# Side-chain swaps in a minibinder against NAD(P)H-quinone oxidoreductase subunit N

The target was NAD(P)H-quinone oxidoreductase subunit N from the chromatophore of Paulinella chromatophora.

Target sequence: MPLLLTGQEFRRDLERDGALALFVPLEGGAETRLMRRLRAVGYKAYLTSAKGLGDPEAYLLKLHEQHVPHLGRRMSTEGKPEGKSVGHVPKVMPMLGPLLEGKSPILLWLLEGQVLSSSELSAISNLPKREPRLKIVVEMGGARALRWESLGKLVESR

Starting minibinder: SMSPEERRYVEEARRQLGGMTPDQLELVRLSYKWAKKQGYPLEAVLPYGVAFARENGELFARADRQ

Co-folded model of the target and the binder:
Amino acid sequence: MPLLLTGQEFRRDLERDGALALFVPLEGGAETRLMRRLRAVGYKAYLTSAKGLGDPEAYLLKLHEQHVPHLGRRMSTEGKPEGKSVGHVPKVMPMLGPLLEGKSPILLWLLEGQVLSSSELSAISNLPKREPRLKIVVEMGGARALRWESLGKLVESR
Amino acid sequence: SMSPEERRYVEEARRQLGGMTPDQLELVRLSYKWAKKQGYPLEAVLPYGVAFARENGELFARADRQ
Repeated sequence: MPLLLTGQEFRRDLERDGALALFVPLEGGAETRLMRRLRAVGYKAYLTSAKGLGDPEAYLLKLHEQHVPHLGRRMSTEGKPEGKSVGHVPKVMPMLGPLLEGKSPILLWLLEGQVLSSSELSAISNLPKREPRLKIVVEMGGARALRWESLGKLVESR
Repeated sequence: SMSPEERRYVEEARRQLGGMTPDQLELVRLSYKWAKKQGYPLEAVLPYGVAFARENGELFARADRQ
């Protein structure tokens, strides 16, 4: 497929579906061209690893409670062990809020998406429905040829 | 113009990053605005702003490779 048509089809599918699973050939490079084309039309592209946030809910909740991982416990003001519910910070990565403070269309590019559970992928696939400026690409691992598919449909078929 | 508080936040981010591109500065400033709007402690948010800016520096390096 010609590179110009590939970029147009990728943007079309991304804007239609909101979130795509992306499979990149081992030699790399094709994914940067896709991102460059989206940036050229005004997207602010932001990269982060899903591996570092493999459990976004737990990560956000622990940060919010200022849990010290090596102590293995969290204390309430009454001195009892962890059991306090403090309400949830948004269930997306910590930086999504800052990204949405701008006005440009946002492209969130997640590396290492294979570490995410089906539940996490489903939650991610629904974010663009709530926030139309947000589009998400999840790199799910390598393939022999560049390909992508709707993240929502992928999660449903698994 | 930046308030003294934002300037300190940005300068600490710059120190941790070893300098900042314009895109990295924008990310750091957005993290500041978000923290203030939400009422989160700046010291809790800064590490995430720095990490996010650093990762985007890596992305741009990948995008520029042949």

All structures and binding effects described here were computed, and however plausible, none was measured.

## Met20→Leu, Tyr48→Phe, Arg62→Ala

The first design altered binder Met20 in a loop and Tyr48 and Arg62 in helix 3. Their contacts were unknown because the parent, here the starting sequence, could not be placed reliably on the target. The predicted effect was negative. The new design also lacked a dependable pose, leaving the loss unexplained.

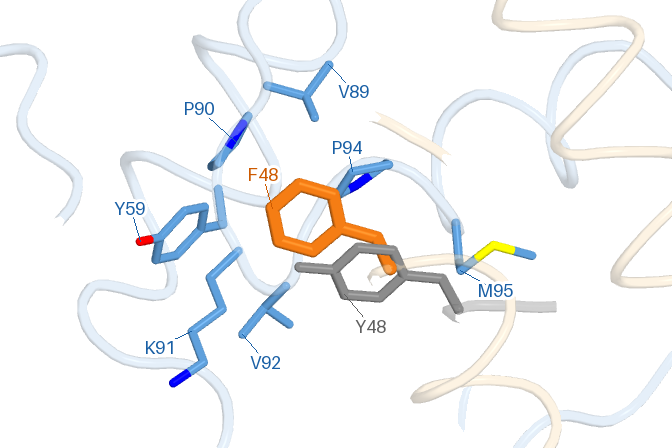
Binder Tyr48→Phe (old side chain gray, new orange) with target residues in blue, including Val89, Lys91 and Met95. In every panel, a dashed line is a polar contact in that particular model; the text counts only contacts that most of the models share.

## Glu26→Trp, Leu30→Glu, Ala63→Met

Binder helix 2 exchanged an acid for an aromatic ring at position 26 and acquired an acid at 30, while position 63 in helix 3 lengthened. This design came out behind in the prediction. Its placement was too uncertain to assign contacts.

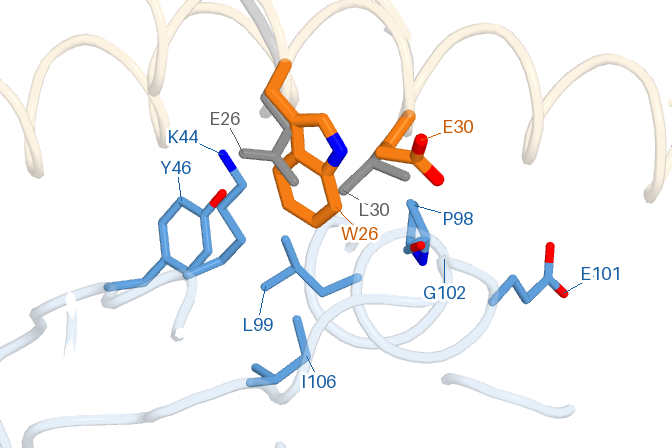
Glu26→Trp and Leu30→Glu, with the parent overlaid on the new pose, and target Lys44, Tyr46 and Glu101.

## Glu55→Ile, Asn56→Tyr, Leu59→Met

Together these swaps made binder helix 3 less polar. Predicted binding was essentially unchanged, no reliable pose emerged, and the parent was kept.

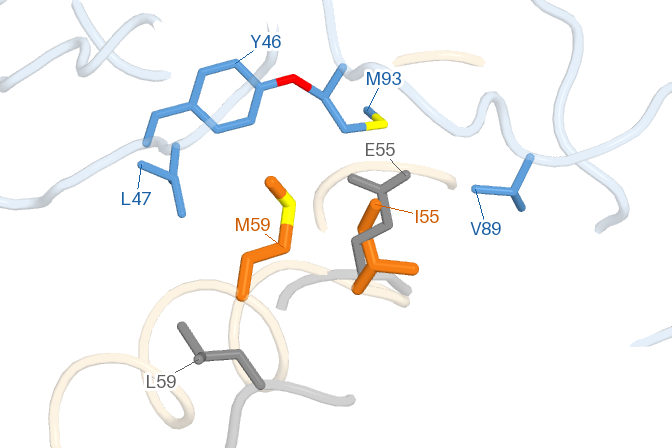
Leu59→Met and Glu55→Ile, with the parent superimposed on the new pose, and target Tyr46, Leu47, Val89 and Met93.

## Trp34→Ile, Tyr48→Leu, Ala63→His

Aliphatic side chains replaced the binder's aromatic Trp34 in helix 2 and Tyr48 in helix 3, and histidine replaced Ala63. A predicted loss followed, with no trustworthy interface to account for it.

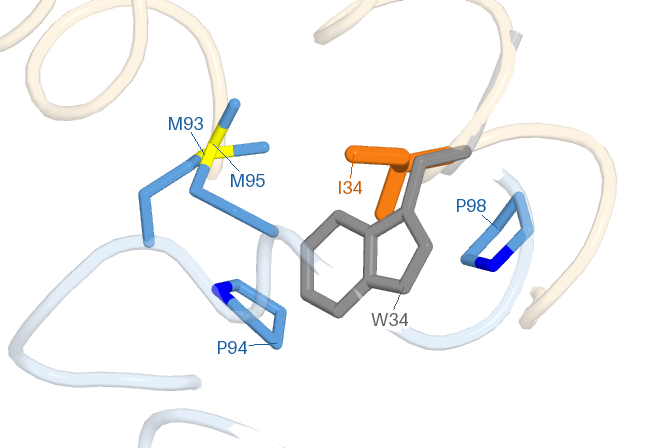
Trp34→Ile, with the parent overlaid on the new pose, and target Met93, Pro94, Met95 and Pro98.

## Lys36→Arg, Tyr48→Glu, Leu59→Arg

This design kept a positive charge at binder position 36 and introduced charges at 48 and 59. It fell behind the parent in the prediction, and its docking remained unresolved.

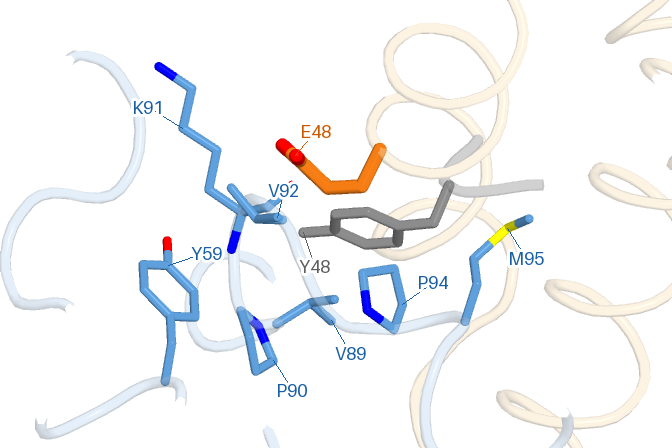
Tyr48→Glu with target Val89, Lys91 and Met95.

## Leu59→Tyr, Arg62→Glu, Ala63→Glu

The end of binder helix 3 received an aromatic ring and two acids. The effect on predicted binding was negative. Without a credible pose or single swaps, the cause could not be traced.

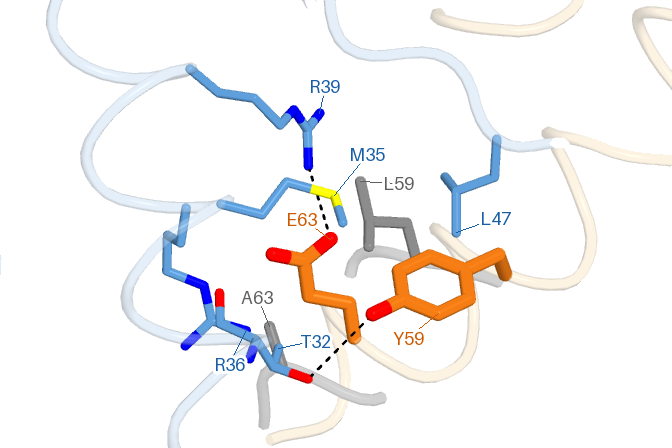
Leu59→Tyr and Ala63→Glu with target Thr32, Arg36, Arg39 and Leu47.

## Leu27→Trp, Leu30→Ile, Ala63→Gln

Two leucines in binder helix 2 gave way to a bulkier and a β-branched residue, and Ala63 to an amide. The result was a predicted loss, for which the uncertain placement offered no explanation.

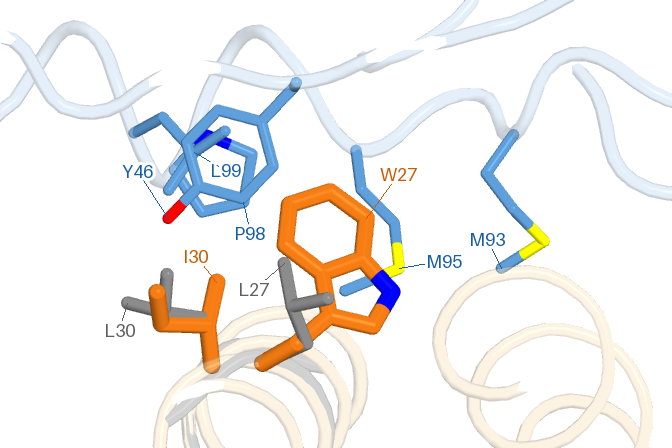
Leu30→Ile and Leu27→Trp, with the parent laid over the new pose, and target Tyr46, Met95 and Pro98.

## Trp34→Glu, Lys37→Tyr, Phe60→Ser

Polar residues replaced the binder's aromatic Trp34 and Phe60, while Lys37 traded its charge for a ring. In the prediction this combination came out behind. No contacts could be assigned with confidence.

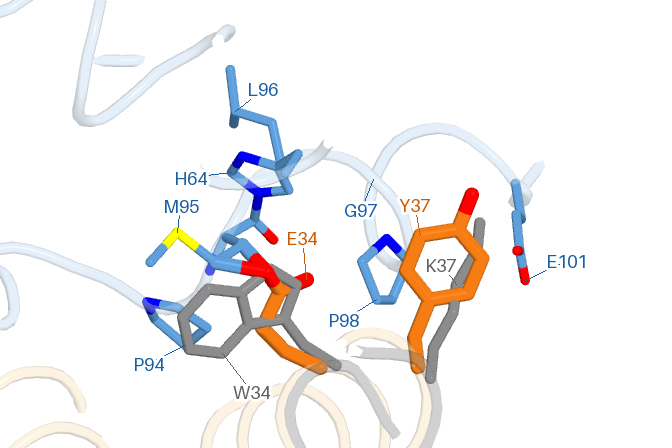
Trp34→Glu and Lys37→Tyr, with the parent superimposed on the new pose, and target Gly97, Pro98 and Glu101.

## Trp34→Tyr, Glu55→Arg, Phe60→Arg

Binder position 34 took a smaller aromatic ring, and positions 55 and 60 became arginines. The predicted effect was negative and the pose undetermined, so the starting sequence remained the parent.

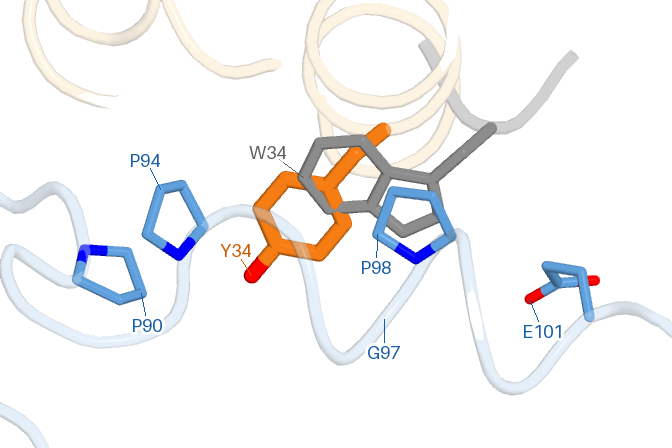
Trp34→Tyr with target Gly97, Pro98 and Glu101.

## Val28→Ala, Tyr32→Phe, Phe60→Gln

Two side chains in binder helix 2 were trimmed, and Phe60 became glutamine; none of the old residues had assignable contacts. The design came out ahead in the prediction and became the parent.

The binder now had a defined pose. Its Gln60 hydrogen-bonded to target Arg39 and the backbone of target Ala45, and rested against target Leu47. An amide may suit this partly polar patch because it can both donate and accept hydrogen bonds. Binder Ala28 and Phe32 made no persistent target contact, but they could have changed how the helices packed, so the gain could not be credited to Gln60 alone.

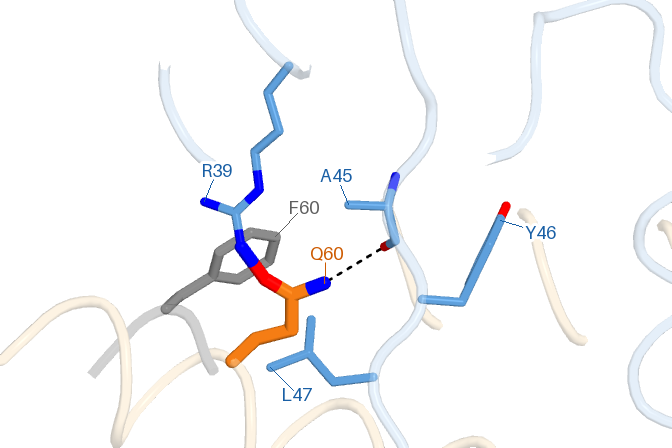
Phe60→Gln with target Arg39, Ala45, Tyr46 and Leu47.

## Lys33→Arg, Lys37→Arg, Asn56→Gln

In the parent, binder Lys33 lay against target Glu101 and Lys37 formed a salt bridge with it. Binder Asn56 contacted target Tyr46 and hydrogen-bonded to the backbone of target Leu47. These conservative swaps left predicted binding about level and were not retained.

Binder Arg37 and Gln56 preserved the old interactions, whereas Arg33 only grazed target Glu101. The pose shifted, adding contacts with target Pro90, Pro69 and Arg39 but breaking hydrogen bonds to target Thr48 and the Lys91 backbone. These changes may have offset one another.

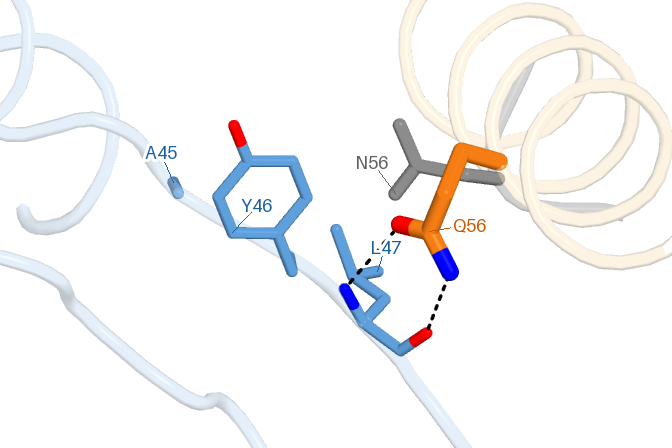
Asn56→Gln with target Ala45, Tyr46 and Leu47.

## Asn56→Gln, Gln60→Arg, Ala63→Glu

Binder Asn56 had engaged target Tyr46 and Leu47, Gln60 had hydrogen-bonded to target Arg39 and Ala45, and Ala63 had just brushed target Thr32, Arg36 and Leu47. The predicted effect was neutral, and the parent stayed.

In a shifted pose, binder Gln56 kept the backbone hydrogen bond, while Glu63 met target Thr32 and formed a salt bridge with target Arg39. Binder Arg60, however, put a positive charge beside that same arginine. Repulsion and the lost Gln60 hydrogen bonds plausibly cancelled any benefit from the new ion pair.

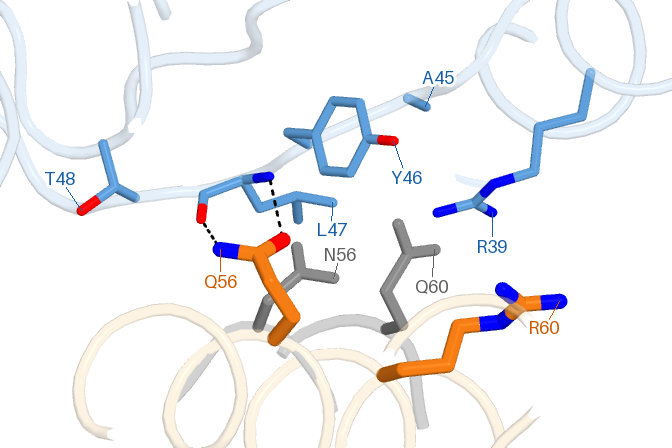
Asn56→Gln and Gln60→Arg with target Arg39, Tyr46 and Leu47.

## Val45→Phe, Asn56→Gln, Leu59→Tyr

Along binder helix 3, Val45 had scarcely reached target Met93, Asn56 had contacted target Tyr46 and Leu47, and Leu59 had leaned on target Leu47, Thr48 and Leu111. The swaps gave a slight predicted gain and were carried forward.

Binder Phe45 packed against target Met93, while Gln56 and Tyr59 kept their predecessors' partners. Elsewhere, binder Tyr48 lost its hydrogen bond to the target Lys91 backbone, and Gln60 lost its hold on target Ala45 and Leu47. The larger rings may have covered the hydrophobic surface better, with those losses limiting the benefit.

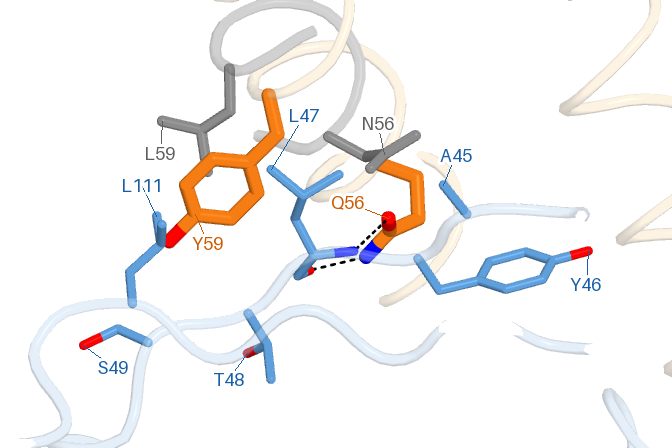
Leu59→Tyr and Asn56→Gln with target Tyr46, Leu47, Thr48 and Leu111.

## Lys33→Arg, Lys37→Arg, Ala63→Glu

Both binder lysines had contacted target Glu101, Lys37 through a salt bridge, while Ala63 had no lasting partner in this parent. The predicted effect was large and positive, and the design became the parent.

Binder Arg33 lay against target Glu101 and added a hydrogen bond to its backbone, while Arg37 maintained the salt bridge. Binder Glu63 engaged a target helix, touching Thr32, pairing with Arg39 and hydrogen-bonding through its own backbone to Arg36.

Each swap had already appeared without a predicted gain, so context probably mattered. Glu63 had accompanied Arg62→Glu in a design with no settled pose, and later the potentially repulsive Arg60. Arg33 had previously lacked the backbone hydrogen bond. Securing two separate patches may explain the gain, although no design isolated either contribution.

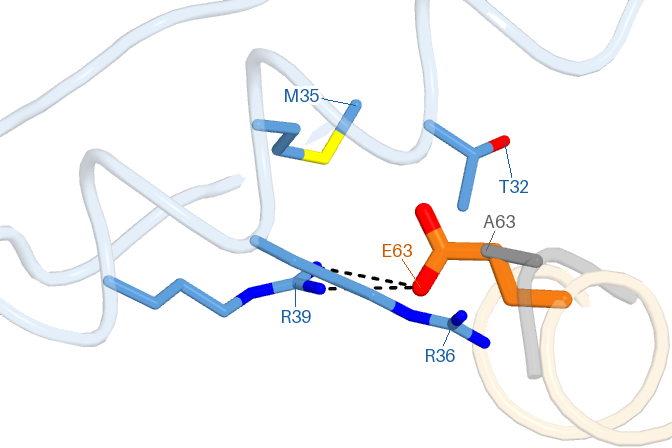
Ala63→Glu with target Thr32, Met35, Arg36 and Arg39.

## Arg14→Ala, Leu42→Pro, Glu58→Arg

Binder Arg14 in helix 1 and Leu42 and Glu58 in helix 3 had made no consistent target contact. The design probably came out behind in the prediction and was not kept.

The replacements likewise found no steady partners. Binder Leu27 lost contact with target Tyr46, while binder Asp23, Ser31 and Trp34 gained contacts with target Lys44, Pro98 and Met93, respectively. These changes did not explain the likely loss; an effect on the binder's own fold was possible.

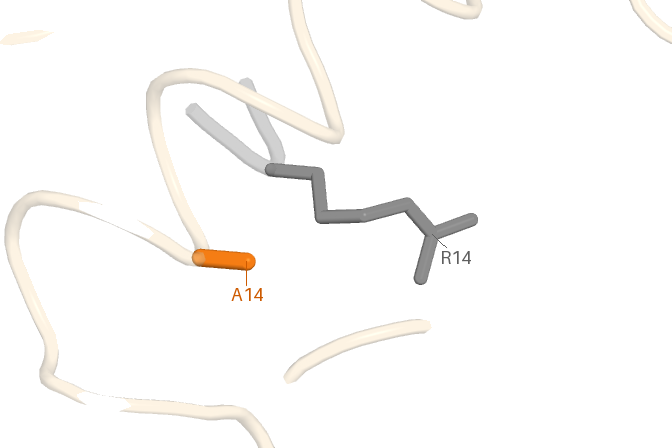
Arg14→Ala, with no target residue near enough to be drawn.

## The resulting binder and what the predictions favored

The best design combined Val28→Ala, Tyr32→Phe, Lys33→Arg, Lys37→Arg, Val45→Phe, Asn56→Gln, Leu59→Tyr, Phe60→Gln and Ala63→Glu. It came out far ahead of the start in the prediction, with an interface modelled at moderate confidence.

Final sequence: SMSPEERRYVEEARRQLGGMTPDQLELARLSFRWAKRQGYPLEAFLPYGVAFAREQGEYQAREDRQ

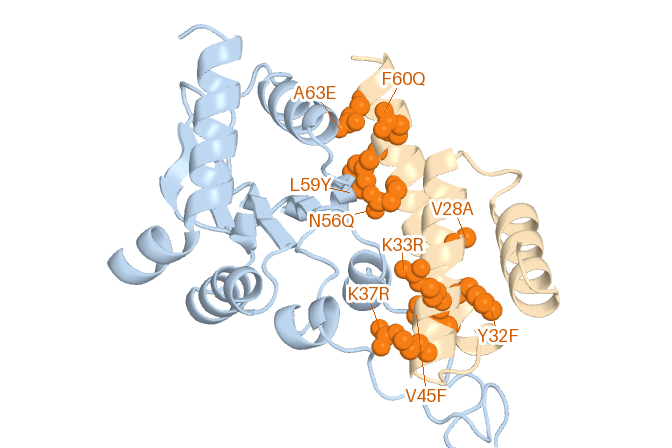
The final complex, with the target pale blue, the binder pale orange and side chains that differ from the start as orange spheres.

The predictions favored a largely aromatic center. Binder Trp34, Phe45 and Tyr48 together covered target Met93, Met95, Gly97 and Pro98. Binder Leu27 and Phe52 met target Tyr46, and Tyr59 lay across target Leu47, Thr48 and Leu111. Alongside them, binder Glu55 hydrogen-bonded to target Thr48, and an amide at 56, either asparagine or glutamine, reached the target Leu47 backbone.

Around this center, the favored design carried complementary charges: arginines at binder positions 33 and 37 for target Glu101, Glu26 for target Lys44, and Glu63 for target Arg39. Glutamine at binder position 60 accompanied the first defined pose, although its contacts later faded.

The predictions gave no support to arginine at 60, beside target Arg39. Every design replacing binder Trp34 or Tyr48 also fell behind, a tentative warning because all carried other swaps and lacked reliable poses.